The target is an S24 family peptidase from Hyphomicrobiales.

Target sequence: MPEWMLSRMGVRAPHVAAFPSQGDSMTPTINDGDVVFVDTRHRVPSPPGIYALADEFGGVIVKRLEVTSRPGEETITVRISSDNPRHLDRELTLEEITIVGRYIGRFTI

Starting nanobody, numbered sequentially along the chain: EVQLVESGGGLVQTGDSLRLSCAASGSTSSILIMAWFRQAPGKQRELVARVFSDGYTTYADFAKVRFTISRDTAKQTVYLQMSSLRPEDTAVYYCAVWDFSGPYWGQGTQVTVSS

The predicted pose of the binder on its target:
């Protein structure tokens, strides 16, 4: 990422973070080594889409989220999936996941 | 790298208050999230509370009323103020922080609440 591009984004959108993706779990949507951009003020898993999560073991990872609980339920449940079908889905409660931000784009080098 | 130093644990009575502290040092400018987790004997580690770099906080349901997370951004220190403590709050409390490379965990501090 060119320094001027990061600086401009920080001045205009200080809540946008950029980081390199590692691994193949979101292939072909996001490939290993892509620079991923997230909106760090968007910390709820709605609308359905791609989000960055703080993982207990792997740092910040990127996954597809979709709320699976019904409206009005006390406990909100979320499906966590990978776009690469070789990776398994999980379902966790909103309390159990830490959303860093909502995916807004990528830049392939 | 980030190093974490936890303090403030101990033995207290039911109904007491206790404040835990965790100071982060090293490469702290990229910290996104600071958090407290706890693990009671024989149980899985569970979230207590998080604070984001912009001050936004979230809590587990059991902690919402009795516990308050806060941070001192100048010192990169996170606190957990616990009040109205109960025996079921007995656990090892772990500080955790994230940057994009991964989580960093403290060694844990024991909190024991006697009846």

All structures and binding effects here are computational predictions, with no experimental measurements behind them.

## Round 1: Tyr56 and Pro103

The binder's Tyr56, in CDR2, rests against target Arg43, and its Pro103, in CDR3, against target Glu56 and Phe57. What do Tyr56→Leu and Pro103→Arg mean for target engagement?

Prediction: Probably much weaker engagement. No reliable pose emerges. Losing the ring beside Arg43 or crowding CDR3 with arginine could be responsible. The starting design remains the parent, the best design so far, on which each round builds.

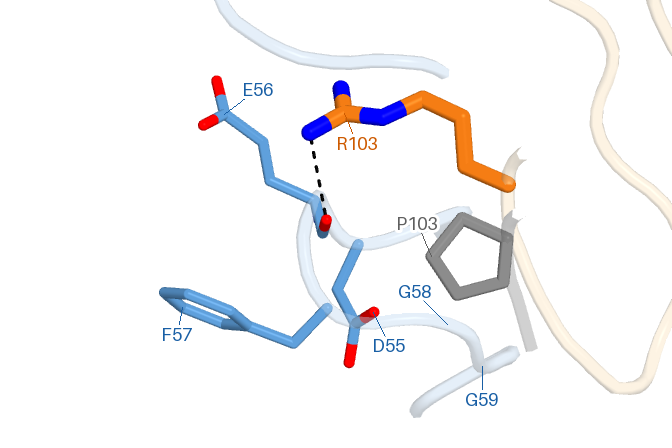
Pro103→Arg near target Asp55 to Gly59, with the old side chain gray, the new one orange and target residues blue. These views use one predicted model apiece and draw its polar contacts as dashes; the text counts only contacts that most of the models share.

## Round 2: Gly102 and Pro103

In CDR3, Gly102 grazes target Gly59, while Pro103 lies against target Glu56 and Phe57. Is the variant with Gly102→Ser and Pro103→Gly predicted to be the better binder?

Prediction: No, predicted worse, and its placement is uncertain. Glycine and proline both strongly influence backbone shape, so replacing them together may unsettle the loop.

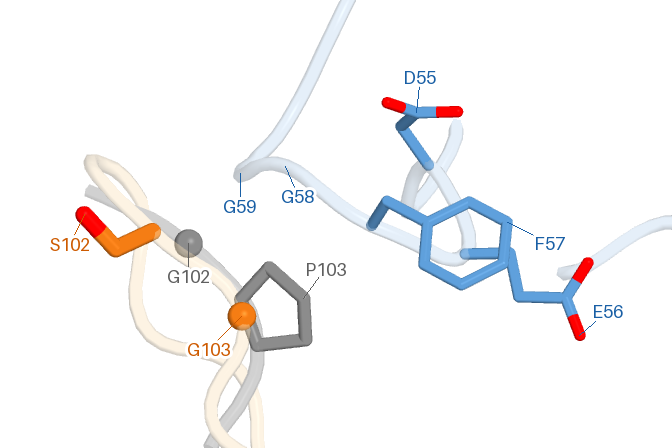
Pro103→Gly and Gly102→Ser beside target Asp55 to Gly59.

## Round 3: Tyr56 and Gly102

The binder's Tyr56 leans on target Arg43, and its Gly102 brushes target Gly59. Are Tyr56→Asp and Gly102→Ser together an upgrade or a downgrade?

Prediction: A downgrade. Aspartate could in principle pair with arginine, but there is no dependable pose to show it. Gly102→Ser has now appeared in two losses, which raises suspicion without isolating it.

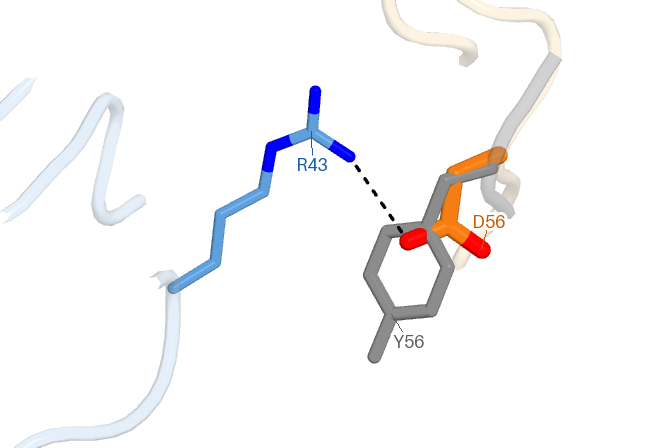
Tyr56→Asp beside target Arg43.

## Round 4: Tyr56 and Phe100

Besides the contact of Tyr56 with target Arg43, the binder sets Phe100, in CDR3, against target Ala17, Phe19 and Val60. What do Tyr56→Arg and Phe100→Ala do to binding?

Prediction: They impair it severely, leaving no credible pose. Both are plausible causes: arginine brings like charge toward Arg43, and alanine is too small to cover the hydrophobic patch.

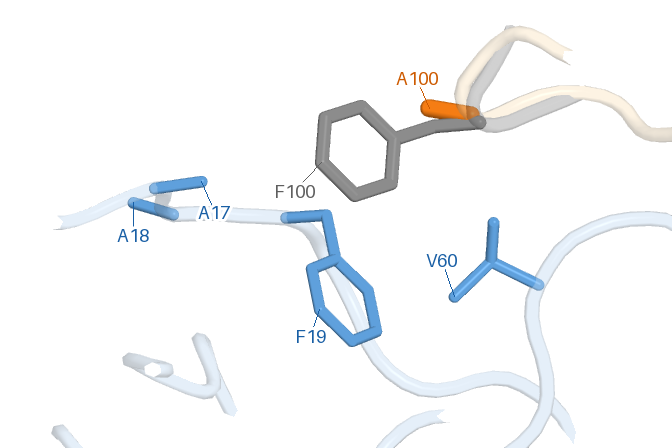
Phe100→Ala, laid onto the parent's pose, with target Ala17, Ala18, Phe19 and Val60.

## Round 5: Leu32 and Ile33

In CDR1, Leu32 only skims target Val60 and Val100, and Ile33 skims target Ala54, Thr98 and Val100. Do Leu32→Ile and Ile33→Leu reduce binding?

Prediction: No, they increase it. Ile32 now packs against target Val100 and Leu33 against target Thr98. These residues are isomers, so the likely benefit is shape: moving the branch points turns glancing contacts into closer ones. This variant becomes the parent.

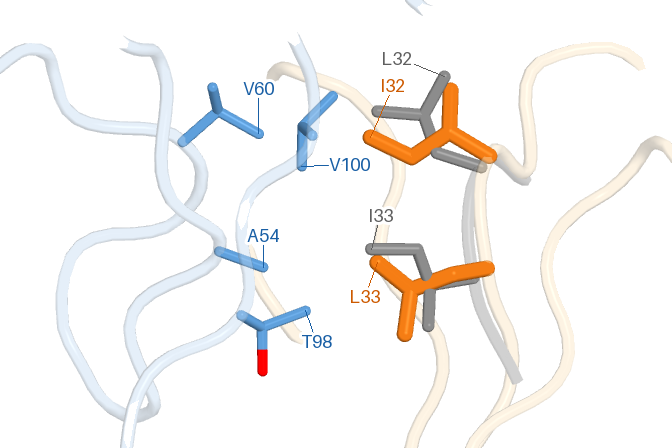
Ile33→Leu and Leu32→Ile with target Ala54, Val60, Thr98 and Val100.

## Round 6: Ile32 and Gly102

The binder's Ile32 sits against target Val100, and its Gly102 lightly touches target Gly59. With Ile32→Val and Gly102→Ser, does it bind less well than the parent?

Prediction: Yes, less well. Val32 loses the packing on Val100 and only brushes target Val60, while Ser102 still grazes Gly59. A new backbone hydrogen bond between binder Phe100 and target Val60 does not make up the difference. Valine may be too short, though the serine is again a suspect.

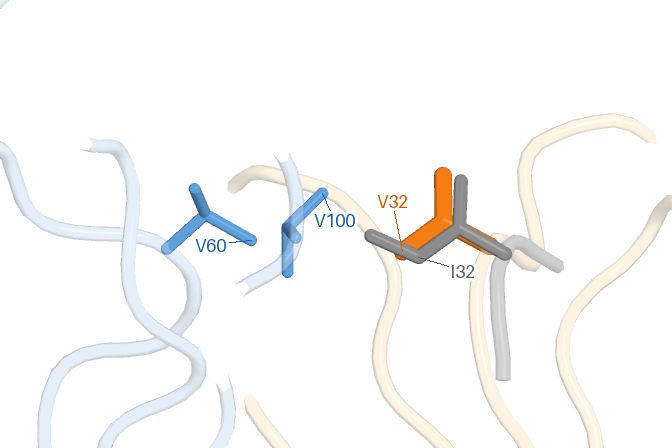
Ile32→Val near target Val60 and Val100.

## Round 7: Phe100 and Gly102

In this parent, Phe100 covers target Ala17, Phe19, Val60 and Val100, with Gly102 just reaching target Gly59. How do Phe100→Met and Gly102→Ala affect engagement?

Prediction: Probably weaker engagement. Met100 keeps Phe19 and Val60 but loses Ala17 and Val100, and Ala102 adds no contact. A flexible chain seems to cover this patch less fully than a flat ring.

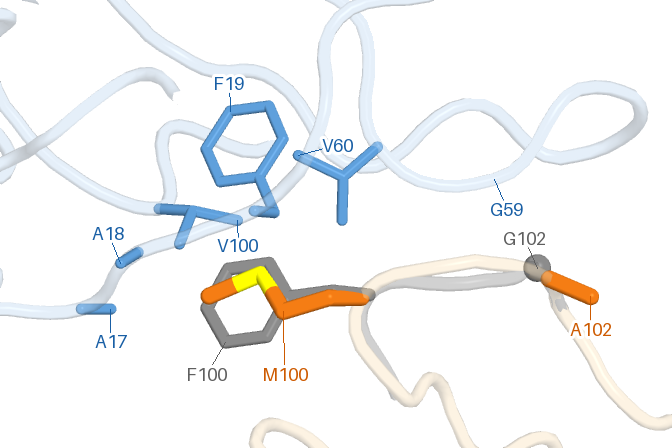
Phe100→Met and Gly102→Ala with target Ala17, Ala18, Phe19, Gly59, Val60 and Val100.

## Round 8: Asp54 and Tyr56

Two CDR2 residues meet target Arg43: Asp54 through a salt bridge and Tyr56 through packing. Do Asp54→Trp and Tyr56→Arg make a better predicted binder?

Prediction: No, a far worse one, which cannot be placed with confidence. The pair removes Arg43's acidic partner and adds a positive charge nearby, probably turning attraction into repulsion.

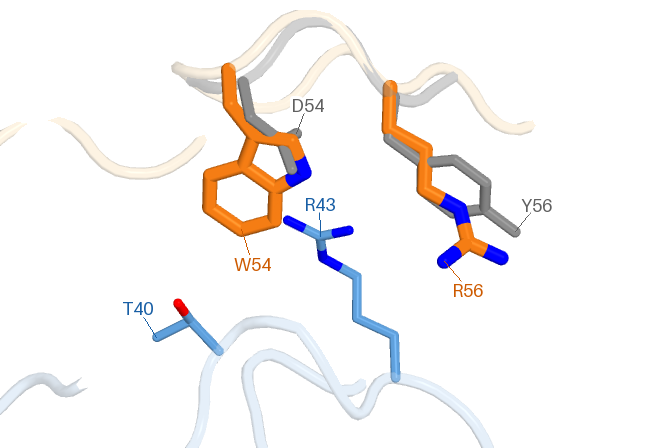
Asp54→Trp and Tyr56→Arg, laid onto the parent's pose, near target Thr40 and Arg43.

## Round 9: Arg50 and Trp98

Arg50, in CDR2, hydrogen-bonds to the target backbone at Glu95 and Ile97, and both bonds to and packs against target Thr98. Trp98, in CDR3, lies over target Ala54, Asp55 and Gly59, hydrogen-bonding to the Asp55 backbone. Are Arg50→Leu and Trp98→Tyr an upgrade or a downgrade?

Prediction: A large downgrade, with no trustworthy pose. Leucine's side chain cannot form hydrogen bonds, and tyrosine has a smaller ring with a differently placed donor. Either loss might explain the result.

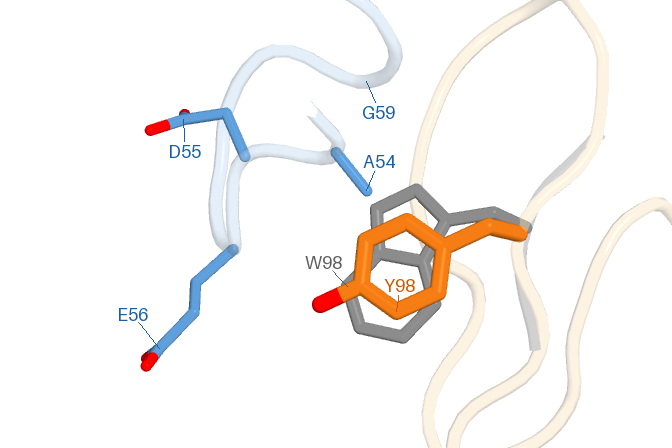
Trp98→Tyr, laid onto the parent's pose, with target Ala54, Asp55, Glu56 and Gly59.

## Round 10: Asp54 and Ser101

The binder's Asp54 pairs with target Arg43, and Ser101, in CDR3, makes slight contact with target Gly59. How does binding respond to Asp54→Arg and Ser101→Tyr?

Prediction: It is badly impaired, and no convincing pose remains. Reversing the charge opposite Arg43 is the likely problem, consistent with round 8, although a bulky tyrosine could also crowd CDR3.

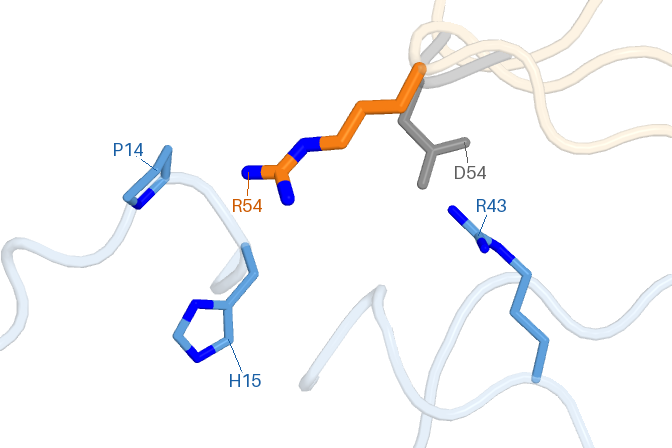
Asp54→Arg, laid onto the parent's pose, near target Pro14, His15 and Arg43.

## Round 11: Tyr56 and Pro103

The binder's Tyr56 still rests on target Arg43, and its Pro103 on target Glu56 and Phe57. Do Tyr56→Asp and Pro103→Ala reduce binding?

Prediction: No, they increase it. Asp56 forms a salt bridge with Arg43, Ala103 only brushes target Asp55, Glu56, Phe57 and Gly59, and binder Phe52 gains packing on target Val100. A second acid beside Arg43 plausibly helps. Yet Tyr56→Asp lost in round 3, so the accompanying mutation or the changed CDR1 evidently matters. This variant becomes the parent.

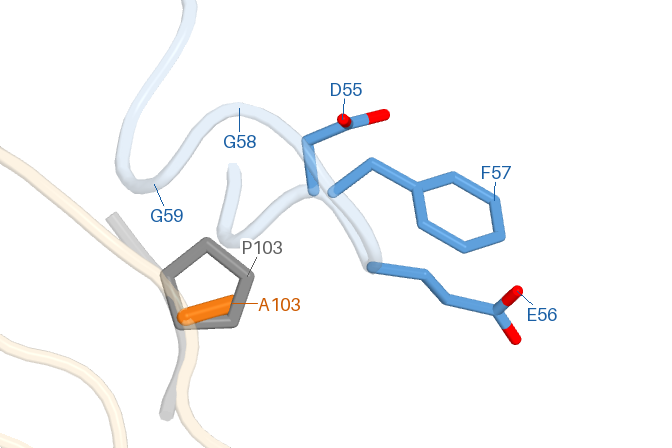
Pro103→Ala beside target Asp55 to Gly59.

## Round 12: Phe52 and Gly102

Phe52, in CDR2, contacts target Arg43 and Val100, while binder Gly102 skims target Gly59. With Phe52→Tyr and Gly102→Arg, is binding poorer than the parent's?

Prediction: No, it is about as good. Tyr52 keeps Arg43 and trades the Val100 packing for a hydrogen bond to the backbone of target Ile99, perhaps an even exchange. Arg102 only grazes target Gly58 and Gly59. Its tolerance shows that size alone cannot explain the losses involving Ser102. The parent stays.

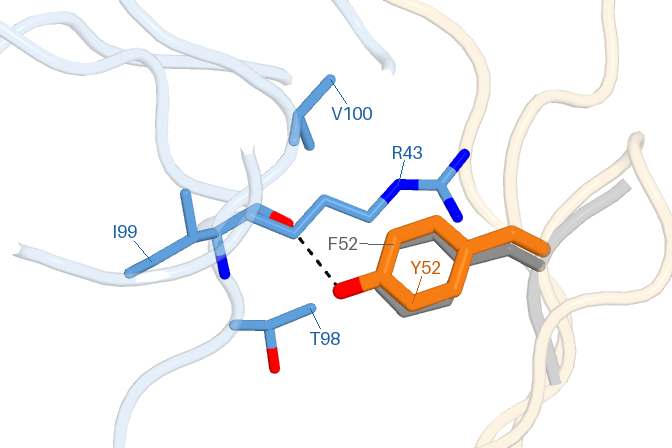
Phe52→Tyr with target Arg43, Thr98, Ile99 and Val100.

## Round 13: Arg50 and Ser101

The binder's Arg50 engages target Thr98 and the backbone of Glu95 and Ile97, and its Ser101 brushes target Gly58 and Gly59. What follows for engagement from Arg50→Lys and Ser101→Asp?

Prediction: Probably no real change. Lys50 keeps the hydrogen bond and packing with Thr98 but drops the backbone bonds, suggesting that those are dispensable. Asp101 makes no lasting contact. Neither mutation is carried forward.

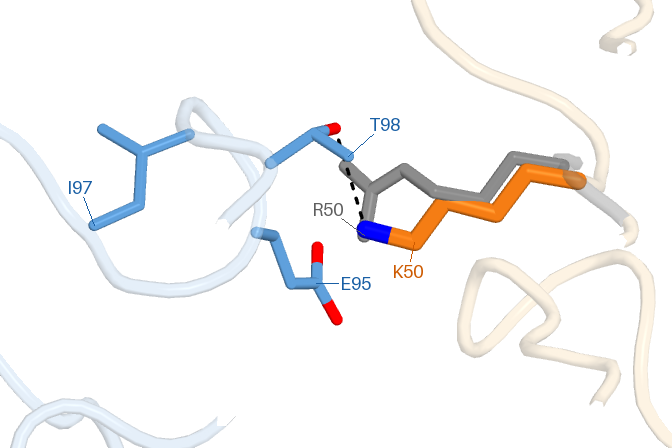
Arg50→Lys with target Glu95, Ile97 and Thr98.

## Round 14: Arg50 and Ser101

Binder Arg50 again starts against target Glu95, Ile97 and Thr98, with Ser101 just touching target Gly58 and Gly59. Is the variant with Arg50→Tyr and Ser101→Gln predicted to bind better?

Prediction: No, predicted far worse, without a reliable pose. Lysine was tolerated at position 50, whereas leucine and tyrosine both appear in heavy losses. A long, positively charged side chain may be needed, though the partner mutations could contribute.

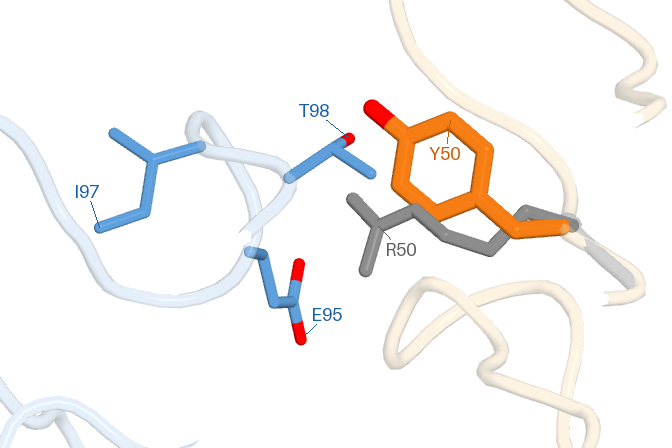
Arg50→Tyr, laid onto the parent's pose, with target Glu95, Ile97 and Thr98.

## Round 15: Ile32 and Phe100

The binder's Ile32 packs against target Val100, and its Phe100 against target Ala17, Phe19 and Val60. Are Ile32→Phe and Phe100→Tyr an upgrade or a downgrade?

Prediction: An upgrade. Phe32 spans target Val60 and Val100, and Tyr100 adds Val100 to the contacts of the old ring. Framework Phe37 gains packing on target Glu56, while binder Leu33 loses its packing on target Thr98 and Arg50 its backbone bonds. Fuller aromatic coverage of the hydrophobic patch probably outweighs those losses, though neither ring can be credited alone. This variant becomes the parent.

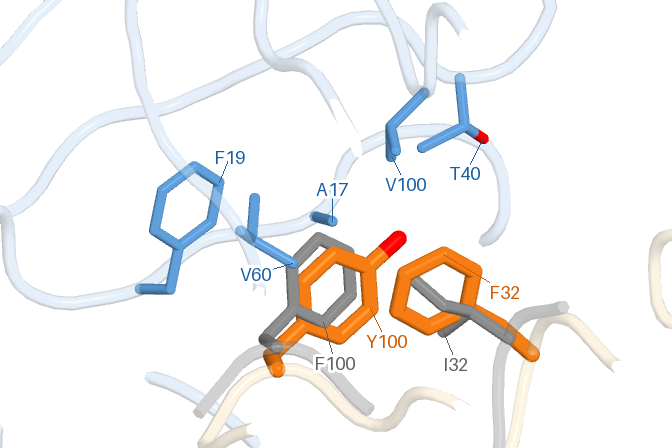
Phe100→Tyr and Ile32→Phe with target Ala17, Phe19, Thr40, Val60 and Val100.

## Round 16: Asp56 and Tyr100

The binder's Asp56 forms a salt bridge with target Arg43, and its Tyr100 covers target Ala17, Phe19, Val60 and Val100. What do Asp56→Glu and Tyr100→Glu do to binding?

Prediction: They impair it greatly, and the pose becomes uncertain. Glu56 preserves the charge, so the likelier cause is Glu100, which would put a carboxylate against nonpolar surface.

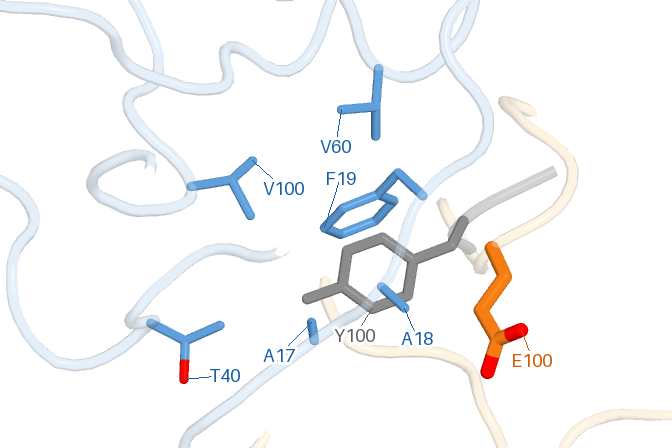
Tyr100→Glu with target Ala17, Ala18, Phe19, Thr40, Val60 and Val100.

## Round 17: Phe32 and Tyr100

The binder's Phe32 and Tyr100 share target Val60 and Val100, with Tyr100 also reaching target Ala17 and Phe19. Do Phe32→Asp and Tyr100→Lys reduce binding?

Prediction: Yes, sharply, and no dependable pose is found. Two charges replace two rings, probably sacrificing packing while making the site costly to strip of water.

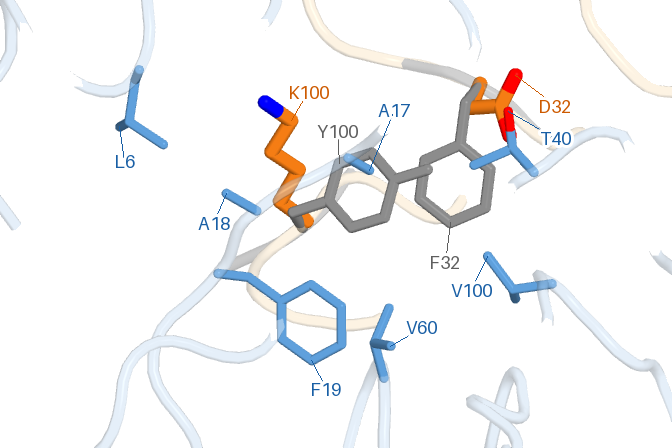
Tyr100→Lys and Phe32→Asp, laid onto the parent's pose, with target Leu6, Ala17, Ala18, Phe19, Thr40, Val60 and Val100.

## What the predictions favor

The best design comes from round 15 and differs from the start by Leu32→Phe, Ile33→Leu, Tyr56→Asp, Phe100→Tyr and Pro103→Ala. It is predicted to bind far better than the start, with moderate confidence in the modelled interface.

Final sequence: EVQLVESGGGLVQTGDSLRLSCAASGSTSSIFLMAWFRQAPGKQRELVARVFSDGDTTYADFAKVRFTISRDTAKQTVYLQMSSLRPEDTAVYYCAVWDYSGAYWGQGTQVTVSS

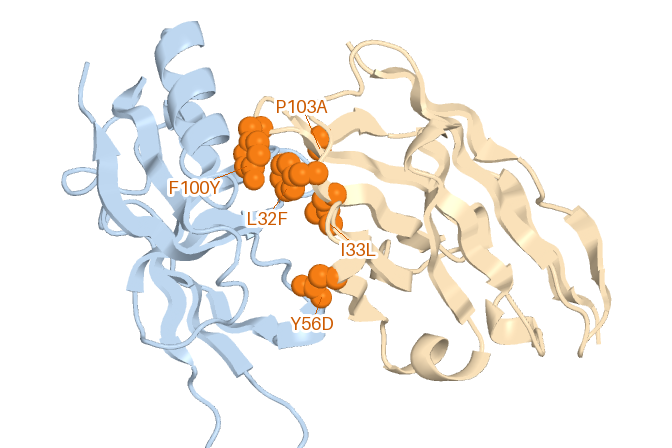
The final complex, with the target pale blue, the binder pale orange and side chains that differ from the start as orange spheres.

Because mutations came in pairs, individual preferences are inferences. The predictions favor aromatic rings at binder positions 32 and 100, covering the target's hydrophobic patch of Ala17, Phe19, Val60 and Val100. Around target Arg43 they favor aspartates at binder positions 54 and 56, with a ring at 52. Target Thr98 appears to suit arginine or lysine at binder position 50.

The best design also keeps Trp98 over target Ala54, Asp55 and Gly59. Its framework holds target Glu56 through a salt bridge from Arg45, packing from Phe37 and Trp105, and a hydrogen bond from Trp105 to the backbone. Binder Asp61 makes a backbone hydrogen bond to target Glu95 despite their like charges. These framework residues were never varied.

The predictions argue against small or charged side chains on the hydrophobic patch, positive charge facing target Arg43, and leucine or tyrosine at binder position 50. In CDR3, alanine is accommodated at 103, while serine at 102 appears only in variants predicted to bind less well.